# Fitting an antibody to a Bifidobacterium single-stranded DNA-binding protein

This site asks a binder to cover a loop rich in glycine and alanine, which offers little side chain to grip, while also satisfying the charged and polar groups on the strand and helix beside it. The target is a single-stranded DNA-binding protein from Bifidobacterium, and the binder is an antibody Fv. Nothing here is measured: all structures and effects on binding are computed predictions.

Target sequence: MKNTVWLHGTLAQDPRYAGAGAMRVATLSVSVPYPDGQEREPVPVQARARHCDYLQREQPLKGDEIMLRGRVGRSQNGESVVIASAIALHPSTEQRRES

Starting antibody: VH: DVQLQESGPSLVKPSQTLSLTCSVTGDSGGLTFWSWIRKFPGNRLEYMGYVQDNGNTYYNPSLKSRISITRDTSKNQYYLDLNSVTTEDTATYYCANLSDFYWGQGTLVTVSA VL: DIVLTQSPATLSVTPGNSVSLSCRASQSILRYLHWYQQKSHESPRLLIKYANQLESGIPSRFSGSGSGTDFTLSINSVETEDFGMYFCQQAYDLPVTFGGGTKLEIK

Folding the sequences together gives this model.
Amino acid sequence: MKNTVWLHGTLAQDPRYAGAGAMRVATLSVSVPYPDGQEREPVPVQARARHCDYLQREQPLKGDEIMLRGRVGRSQNGESVVIASAIALHPSTEQRRES
Amino acid sequence: DVQLQESGPSLVKPSQTLSLTCSVTGDSGGLTFWSWIRKFPGNRLEYMGYVQDNGNTYYNPSLKSRISITRDTSKNQYYLDLNSVTTEDTATYYCANLSDFYWGQGTLVTVSA
Amino acid sequence: DIVLTQSPATLSVTPGNSVSLSCRASQSILRYLHWYQQKSHESPRLLIKYANQLESGIPSRFSGSGSGTDFTLSINSVETEDFGMYFCQQAYDLPVTFGGGTKLEIK
Repeated sequence: MKNTVWLHGTLAQDPRYAGAGAMRVATLSVSVPYPDGQEREPVPVQARARHCDYLQREQPLKGDEIMLRGRVGRSQNGESVVIASAIALHPSTEQRRES
Repeated sequence: DVQLQESGPSLVKPSQTLSLTCSVTGDSGGLTFWSWIRKFPGNRLEYMGYVQDNGNTYYNPSLKSRISITRDTSKNQYYLDLNSVTTEDTATYYCANLSDFYWGQGTLVTVSA
Repeated sequence: DIVLTQSPATLSVTPGNSVSLSCRASQSILRYLHWYQQKSHESPRLLIKYANQLESGIPSRFSGSGSGTDFTLSINSVETEDFGMYFCQQAYDLPVTFGGGTKLEIK
């Protein structure tokens, strides 16, 4: 059985950060464009530990482009969420961050 | 919006258990670490610990043998129990959601004979 | 525990002047650093989150900078309502820790 998700979209809101130590996490809402042009509910994503740190360092905002690979898992509240295993931000986001 | 309100006694005798309730109104909608923080006379703040909706806890090692934090999701409340208090536990106690930066109003608890 | 050292302990300023408050961490906390204002008998009020993100509803005369171990809260053109206590808080590791505070008072 496979549990792999690939997303390419934009942040629907600023990331929300929570926890500390081993439990540090960033919660994302990722808008993914559909072929028919309809807007759908954003996909919830969690970035844990070092992936949280990557987002904190780069400080992306609502509207920024994001690409990620992850798996379907469960949040602390038991809801389905994508747990990121790799994250890439658009180079313009990283360039804005550095300027 | 989320609002947090502390309730409980304002005076506790040494050696007793300090018990406080945090009542939460509104919906955080996310992963939450329901926390207790206290501010001592002299403005020193100490993080005491958290409980999550699933019952997972963290306790500051400085309080580990004396502290218990529990959650009642049906009443939308969480609780602090601090055992064997001394006068050094006199402080203003806050409940807080530090992920979303919500703080209660704070309640002063005095420990004296 | 991660120790946050705030300086100065007290800062006297004439309204209209600008000030900077320092918070130094005993180890790198990346950008997991928040700034609060707390007036007497009130709960802490968030000003800046994650080192440099201004909280909604906070006047733009407040700003934050820094990363790693050295952080600064800046207030341009201090107003009379700005006097009070200022705390930094780290959210990098458990237990969460707070600085000792800087009292901003009228000169």

Numbering runs sequentially along each chain, not by an antibody scheme. Antibody residues are marked heavy or light; residues without a chain label belong to the target.

In the starting model, the heavy chain meets the strand and loop from Arg16 to Met23, and also reaches Val25 and Gln76. The light chain touches Tyr17, the loop at Ala20, Gly21 and Arg24, and the helix bearing Asp53 and Gln56. Each design is built on and compared with the incumbent, the best design so far.

## 1. Heavy Asn54 and light Leu30

Heavy Asn54 to Tyr, with light Leu30 to Asp, comes out far behind the start in the prediction. Heavy Asn54 in CDR-H2 only grazes Gln76, while light Leu30 in CDR-L1 rests against Asp53. The variant has no reliable pose. Placing a carboxylate beside Asp53 could cause repulsion, though the bulky tyrosine may also contribute.

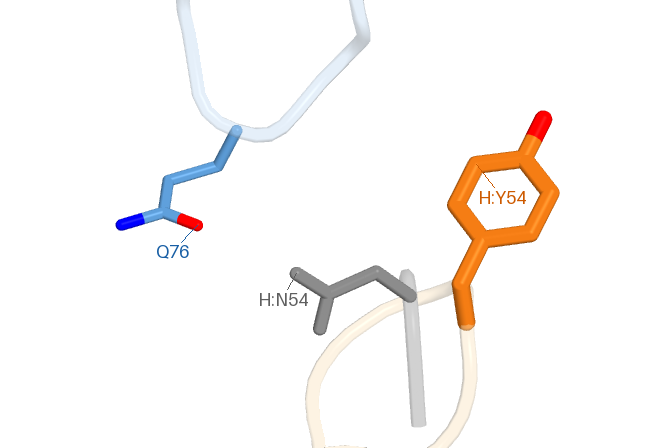
Heavy Asn54 to Tyr near Gln76, overlaid on the earlier pose, with the old side chain gray, the new one orange and target residues blue. These views use one predicted model apiece and draw its polar contacts as dashes; the text counts only contacts that most of the models share.

## 2. Heavy Phe33, heavy Gln52 and light Tyr32

Replacing heavy Phe33 with Thr, heavy Gln52 with Tyr and light Tyr32 with Ser ranks far worse. Heavy Phe33 in CDR-H1 covers Ala18, Gly19 and Met23. Light Tyr32 in CDR-L1 lies against Arg24, Asp53 and Gln56 and hydrogen-bonds to Asp53. Heavy Gln52 is marginal. Losing both rings plausibly explains why no dependable complex emerges.

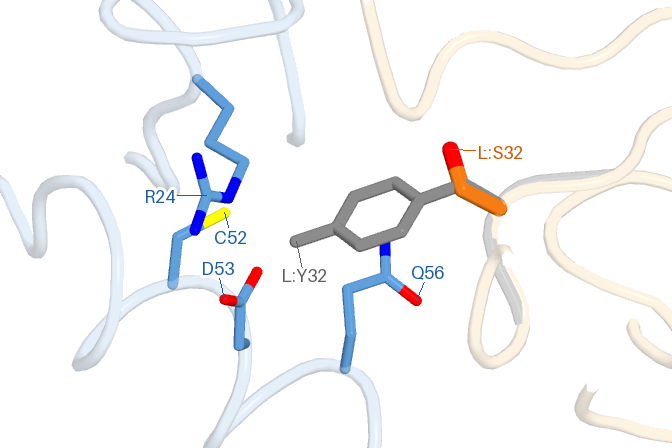
Light Tyr32 to Ser, overlaid on the earlier pose, with Arg24, Cys52, Asp53 and Gln56.

## 3. Light Tyr32, Tyr50 and Asp93

Light Tyr32 to Thr, light Tyr50 to Val and light Asp93 to Gln together fall far behind in the prediction. Light Tyr50 in CDR-L2 contacts Tyr17 and Gln56 and hydrogen-bonds to the Tyr17 backbone, whereas light Asp93 merely skims the loop. Short branched side chains probably cannot fill the space of both tyrosines, and the docking becomes uncertain.

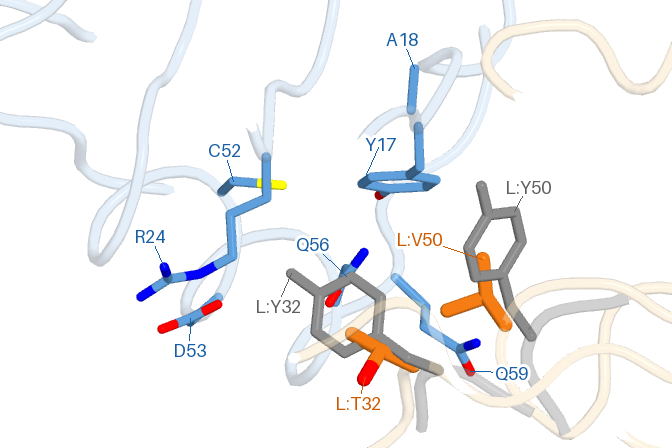
Light Tyr50 to Val and light Tyr32 to Thr, with Tyr17, Arg24, Asp53 and Gln56.

## 4. Light Tyr32 and Asn52

The design with light Tyr32 to Lys and light Asn52 to Ser ranks far worse. Lysine could in principle pair with Asp53, but it lacks a flat face and brings positive charge near Arg24. No trustworthy pose results. Since light Asn52 only brushes Gln59, the lost tyrosine is the likelier cause.

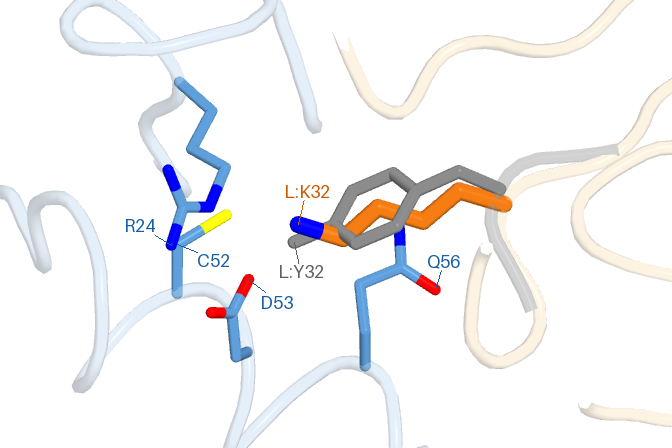
Light Tyr32 to Lys, overlaid on the earlier pose, among Arg24, Cys52, Asp53 and Gln56.

## 5. Light Arg31 and Tyr32

Changing light Arg31 to Asn and light Tyr32 to Leu puts the design far behind in the prediction. The first replacement removes a positive charge close to Arg97, which ought to help. The second keeps hydrophobic bulk but gives up the ring and its hydroxyl, so it cannot bond to Asp53. The placement is unreliable, and any electrostatic relief is hidden.

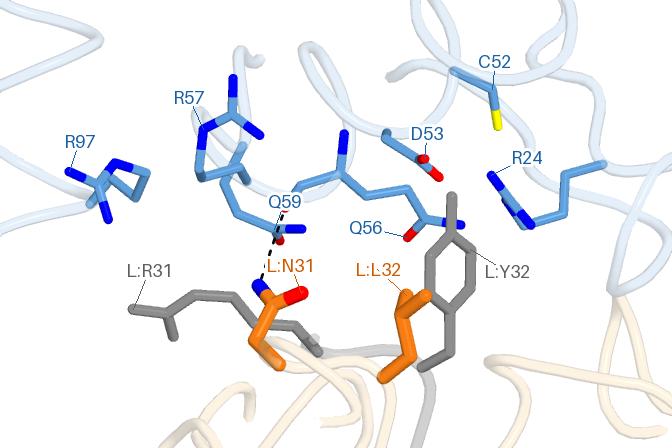
Light Tyr32 to Leu and light Arg31 to Asn, with Arg24, Asp53, Gln56 and Arg97.

## 6. Heavy Ser99

Heavy Ser99 to Lys, on its own, ranks far worse. This small CDR-H3 residue sits against Ala18, and with lysine the model finds no convincing arrangement. A long side chain may not fit so close to the strand, and its charge may be unwelcome near Arg16.

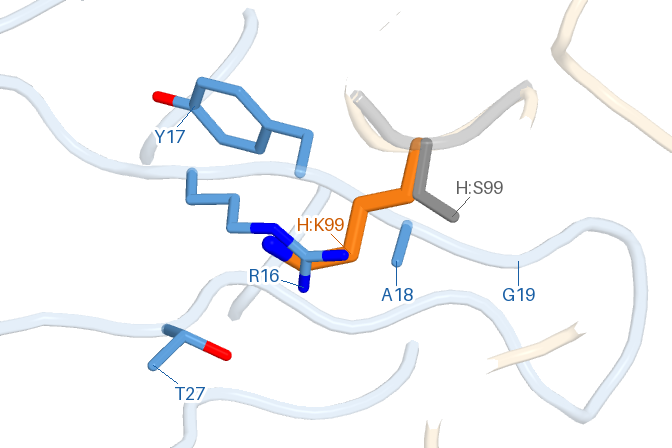
Heavy Ser99 to Lys, overlaid on the earlier pose, beside Arg16, Tyr17, Ala18 and Gly19.

## 7. Light Tyr92

With light Tyr92 to Asn, the design comes out far behind in the prediction. This CDR-L3 residue forms a backbone-to-backbone hydrogen bond with Gly21, which asparagine could also make, so that contact does not explain the loss of a well-defined pose. The ring may support the antibody loop or shelter nearby Arg24.

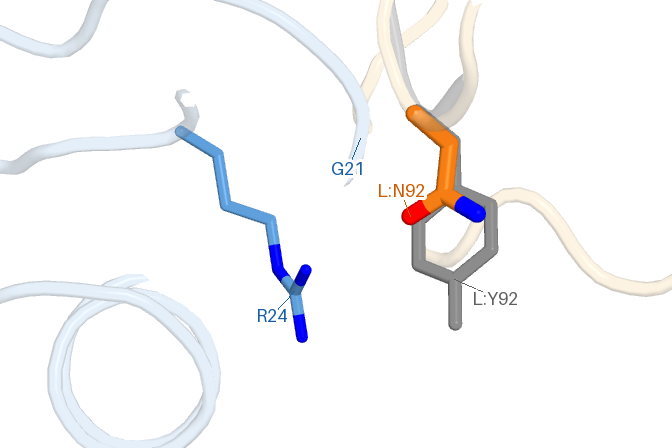
Light Tyr92 to Asn, with Gly21 and Arg24.

## 8. Heavy Asp53, heavy Asn56 and light Ala91

Heavy Asp53 to Gln, heavy Asn56 to Lys and light Ala91 to Ser together rank better. In CDR-H2, heavy Gln53 grazes Asn77 as the aspartate did, and heavy Lys56 just reaches Met23, where the asparagine had no lasting contact. In CDR-L3, light Ser91 extends a faint contact with Gly19 and Ala20 to Gly21. These small shifts neither explain the gain nor single out a replacement. All three are carried forward in the new incumbent.

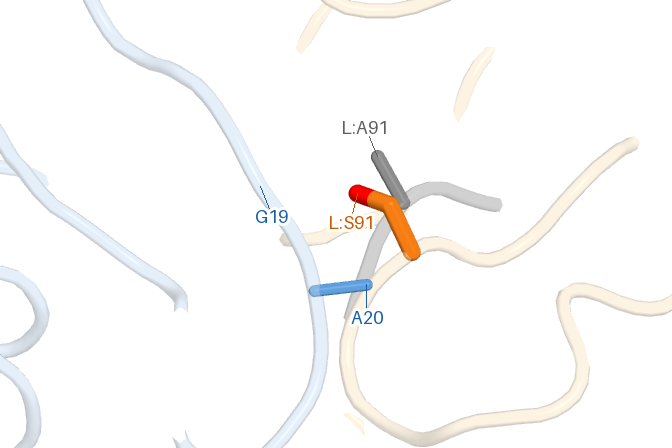
Light Ala91 to Ser beside Gly19 and Ala20.

## 9. Heavy Asp100

Heavy Asp100 to Thr comes out behind the incumbent in the prediction. The aspartate in CDR-H3 forms a salt bridge with Arg16, while threonine makes no persistent contact with the target. Losing the charge pair is the natural explanation.

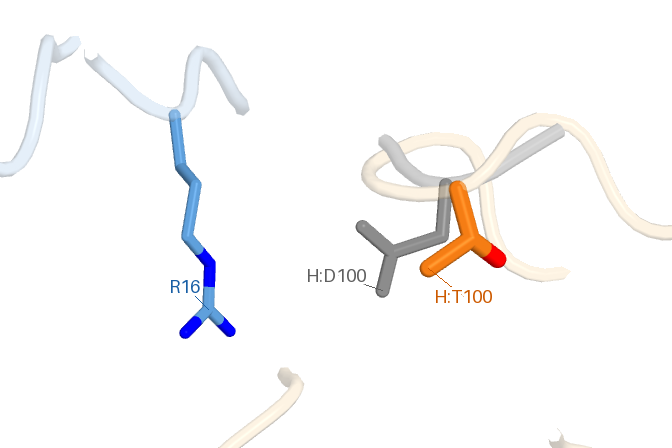
Heavy Asp100 to Thr near Arg16.

## 10. Heavy Asp100

Heavy Asp100 to Tyr ranks far worse. An aromatic ring can stack against arginine, but this one only brushes Arg16. Both neutral replacements give up the salt bridge, and tyrosine's bulk may account for its larger penalty. The aspartate stays.

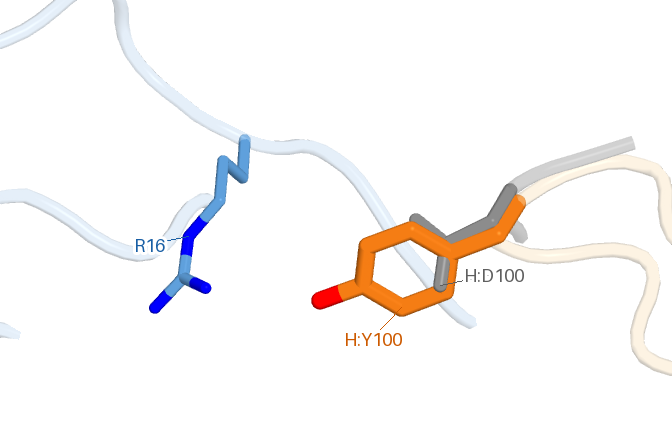
Heavy Asp100 to Tyr near Arg16.

## 11. Heavy Leu31, heavy Phe33 and light Tyr32

Heavy Leu31 to His, heavy Phe33 to His and light Tyr32 to Val leave the design far behind in the prediction. Heavy Leu31 in CDR-H1 touches Gln76 and bonds through its backbone to Arg16. The histidines make the heavy-chain surface more polar, including the part over Ala18 and Met23, while valine removes the ring at the helix. Any of these could account for the unsettled pose.

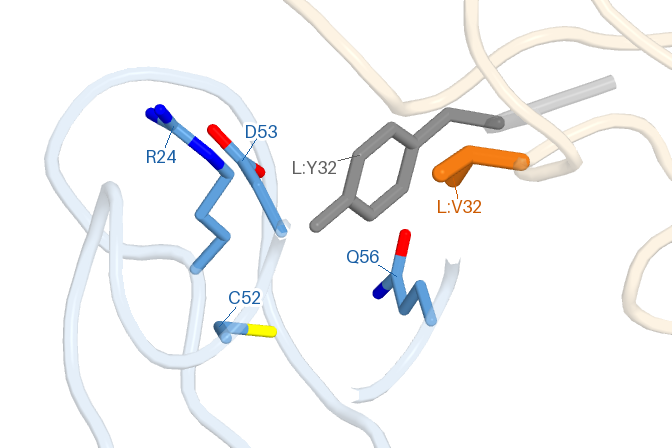
Light Tyr32 to Val, with Arg24, Cys52, Asp53 and Gln56.

## 12. Heavy Tyr50, heavy Ser99 and light Tyr50

A design combining heavy Tyr50 to Asp, heavy Ser99 to Ala and light Tyr50 to Leu ranks far worse. In the incumbent, heavy Ser99 hydrogen-bonds to the Gly19 backbone, and alanine has no hydroxyl to do so. The other replacements put a charge near Met23 and remove the ring beside Tyr17 and Gln56. Without a credible pose, their effects cannot be separated.

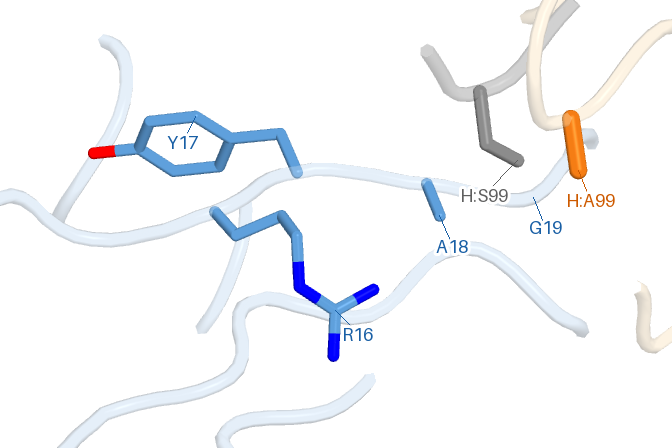
Heavy Ser99 to Ala, with Arg16, Tyr17, Ala18 and Gly19.

## 13. Heavy Gly30, heavy Tyr50 and light Tyr50

The prediction puts heavy Gly30 to Leu, heavy Tyr50 to Arg and light Tyr50 to Pro far behind. The original heavy residues only skim Asn77 and Met23, respectively, while light Tyr50 lies against Tyr17 and Gln56. Removing a glycine and introducing a proline both restrict the backbone, so distorted antibody loops could explain the uncertain docking.

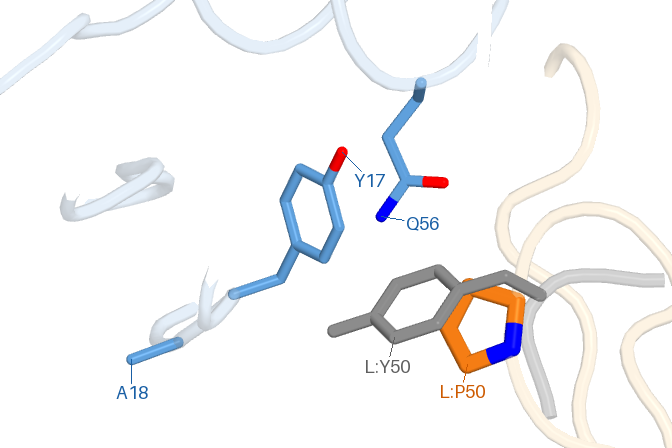
Light Tyr50 to Pro, overlaid on the earlier pose, with Tyr17, Ala18 and Gln56.

## 14. Heavy Ser99

Heavy Ser99 to Asp ranks about level with the incumbent, which is retained. Aspartate keeps the contact with Ala18 but loses the hydrogen bond to Gly19, suggesting that this bond is dispensable or compensated. Set beside lysine, the result points to a need for a short side chain, one without positive charge, or both.

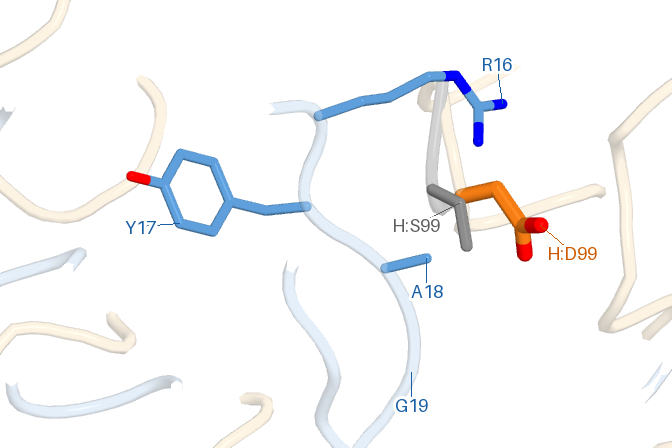
Heavy Ser99 to Asp, with Arg16, Tyr17, Ala18 and Gly19.

## 15. Light Tyr50 and Ser91

Light Tyr50 to His, with light Ser91 to Thr, comes out ahead in the prediction. Histidine preserves the contacts with Tyr17 and Gln56. Light Thr91 gains a backbone-to-backbone hydrogen bond with Gly21, perhaps because its branched side chain steadies CDR-L3. Elsewhere, the backbones of heavy Ser28 and Gly29 bond to Arg16, heavy Gln52 settles against Gln76, and heavy Ser99 loses its bond to Gly19. Both replacements enter the incumbent, though this comparison cannot divide the credit.

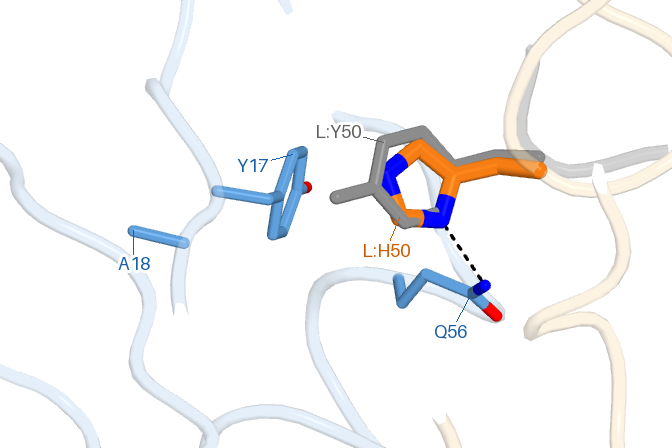
Light Tyr50 to His, with Tyr17, Ala18 and Gln56.

## 16. Light His50

Reverting light His50 to Tyr ranks better and gives a new incumbent. Both rings contact Tyr17 and Gln56, but the larger may seat the antibody more closely. Heavy Leu98 gains a backbone-to-backbone hydrogen bond with Gly19, light Gln53 bonds to Gln59, and light Thr91 meets Ala20. The bonds from heavy Ser28 and Gly29 to Arg16 disappear, as does one from heavy Asn54 to the Gln76 backbone.

This design differs from design 8 only by light Ser91 to Thr, so threonine accounts for the net predicted gain over it.

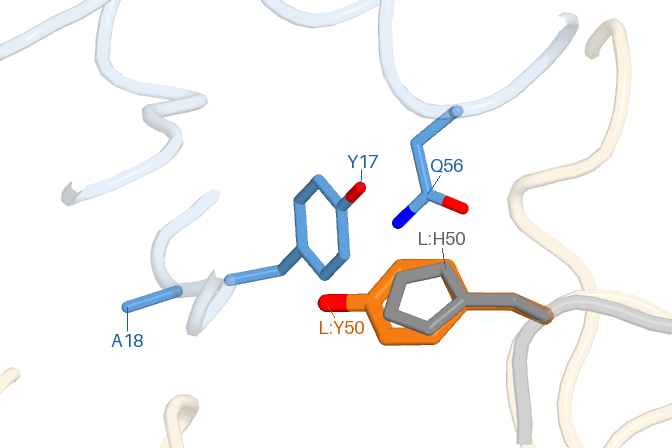
Light His50 to Tyr, with Tyr17, Ala18 and Gln56.

## 17. Light Tyr32 and Leu94

Light Tyr32 to Gly and light Leu94 to Lys together rank far worse. The tyrosine now spans Arg24, Cys52, Asp53 and Gln56, bonding to both the side chain and backbone of Asp53. Glycine removes that whole surface. Lysine puts a charge where light Leu94 in CDR-L3 covers Ala20 and Gly21. Either could leave the pose unresolved.

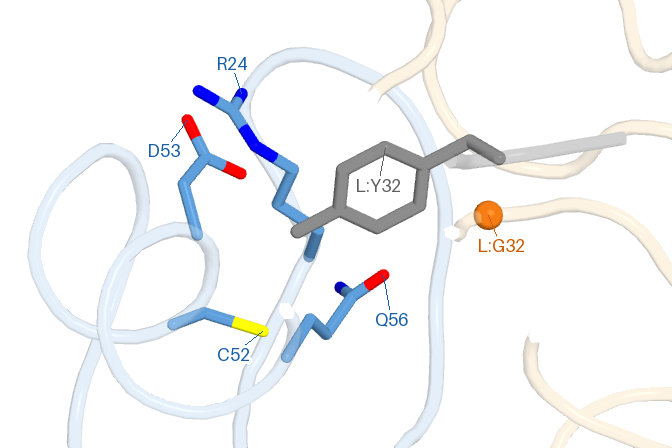
Light Tyr32 to Gly, with Arg24, Cys52, Asp53 and Gln56.

## 18. Heavy Phe33, heavy Gln53 and light Tyr50

Heavy Phe33 to Leu, heavy Gln53 to Leu and light Tyr50 to Val come out far behind in the prediction. Heavy Leu33 still touches Gly19 and Met23 but misses Ala18. Heavy Leu53 leans on Asn77, and light Val50 keeps contact with Tyr17 and Gln56. Heavy Leu31, however, loses Val25 and Gln76, and heavy Leu98 no longer rests against Gly19. Smaller aliphatic side chains in place of the rings may loosen the wider interface.

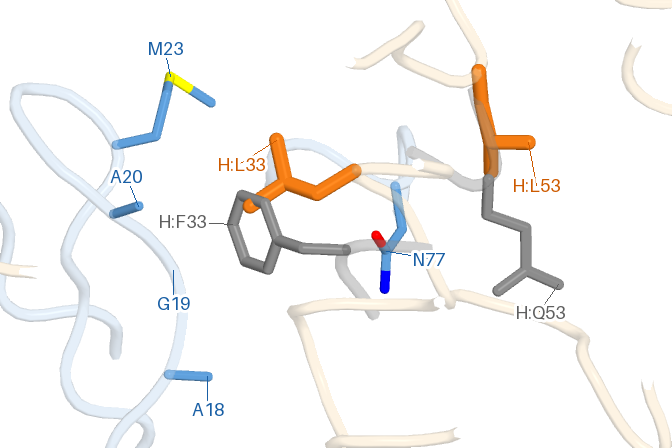
Heavy Phe33 to Leu and heavy Gln53 to Leu, with Ala18, Gly19, Met23 and Asn77.

## The resulting antibody

Design 16 is the best overall. It ranks far better than the start, with a confidently predicted interface, and carries heavy Asp53 to Gln, heavy Asn56 to Lys and light Ala91 to Thr.

Final antibody: VH: DVQLQESGPSLVKPSQTLSLTCSVTGDSGGLTFWSWIRKFPGNRLEYMGYVQQNGKTYYNPSLKSRISITRDTSKNQYYLDLNSVTTEDTATYYCANLSDFYWGQGTLVTVSA VL: DIVLTQSPATLSVTPGNSVSLSCRASQSILRYLHWYQQKSHESPRLLIKYANQLESGIPSRFSGSGSGTDFTLSINSVETEDFGMYFCQQTYDLPVTFGGGTKLEIK

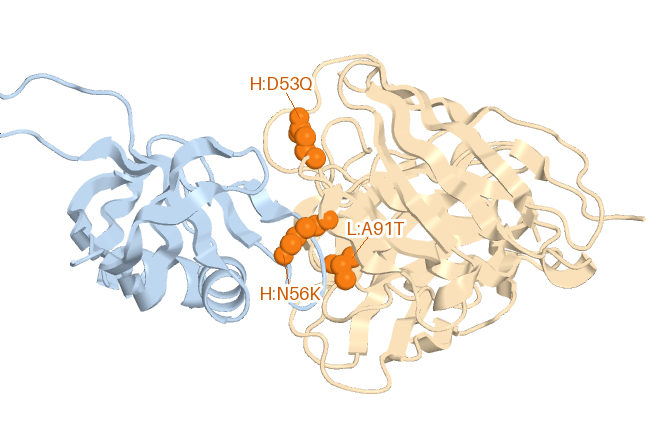
The final complex, with the target pale blue, the antibody pale orange and side chains that differ from the start as orange spheres.

## What this target wants from a binder

The predictions favor gripping the target's small-residue loop by its backbone. Heavy Leu98 bonds to Gly19, and light Thr91 and Tyr92 bond to Gly21, with heavy Phe33 and light Leu94 supplying nonpolar cover. Side chains still matter at these backbone contacts: threonine is preferred to serine at light 91, and tyrosine, which also meets Arg24 in the final model, is strongly preferred to asparagine at light 92.

Beside the helix, the predictions favor tyrosines. Light Tyr32 combines a broad face with hydrogen bonding to Asp53, and light Tyr50 fits against Tyr17 and Gln56 better than histidine. Every design replacing light Tyr32 or heavy Phe33 ranks far worse, although each includes other replacements.

Near Arg16, the predictions favor serine or aspartate at heavy 99 and aspartate at heavy 100, with the caveat that the latter's salt bridge is not among the final model's contacts. They argue against lysine at heavy 99, neutral replacements at heavy 100, and trading the interface's aromatic rings for smaller or aliphatic side chains.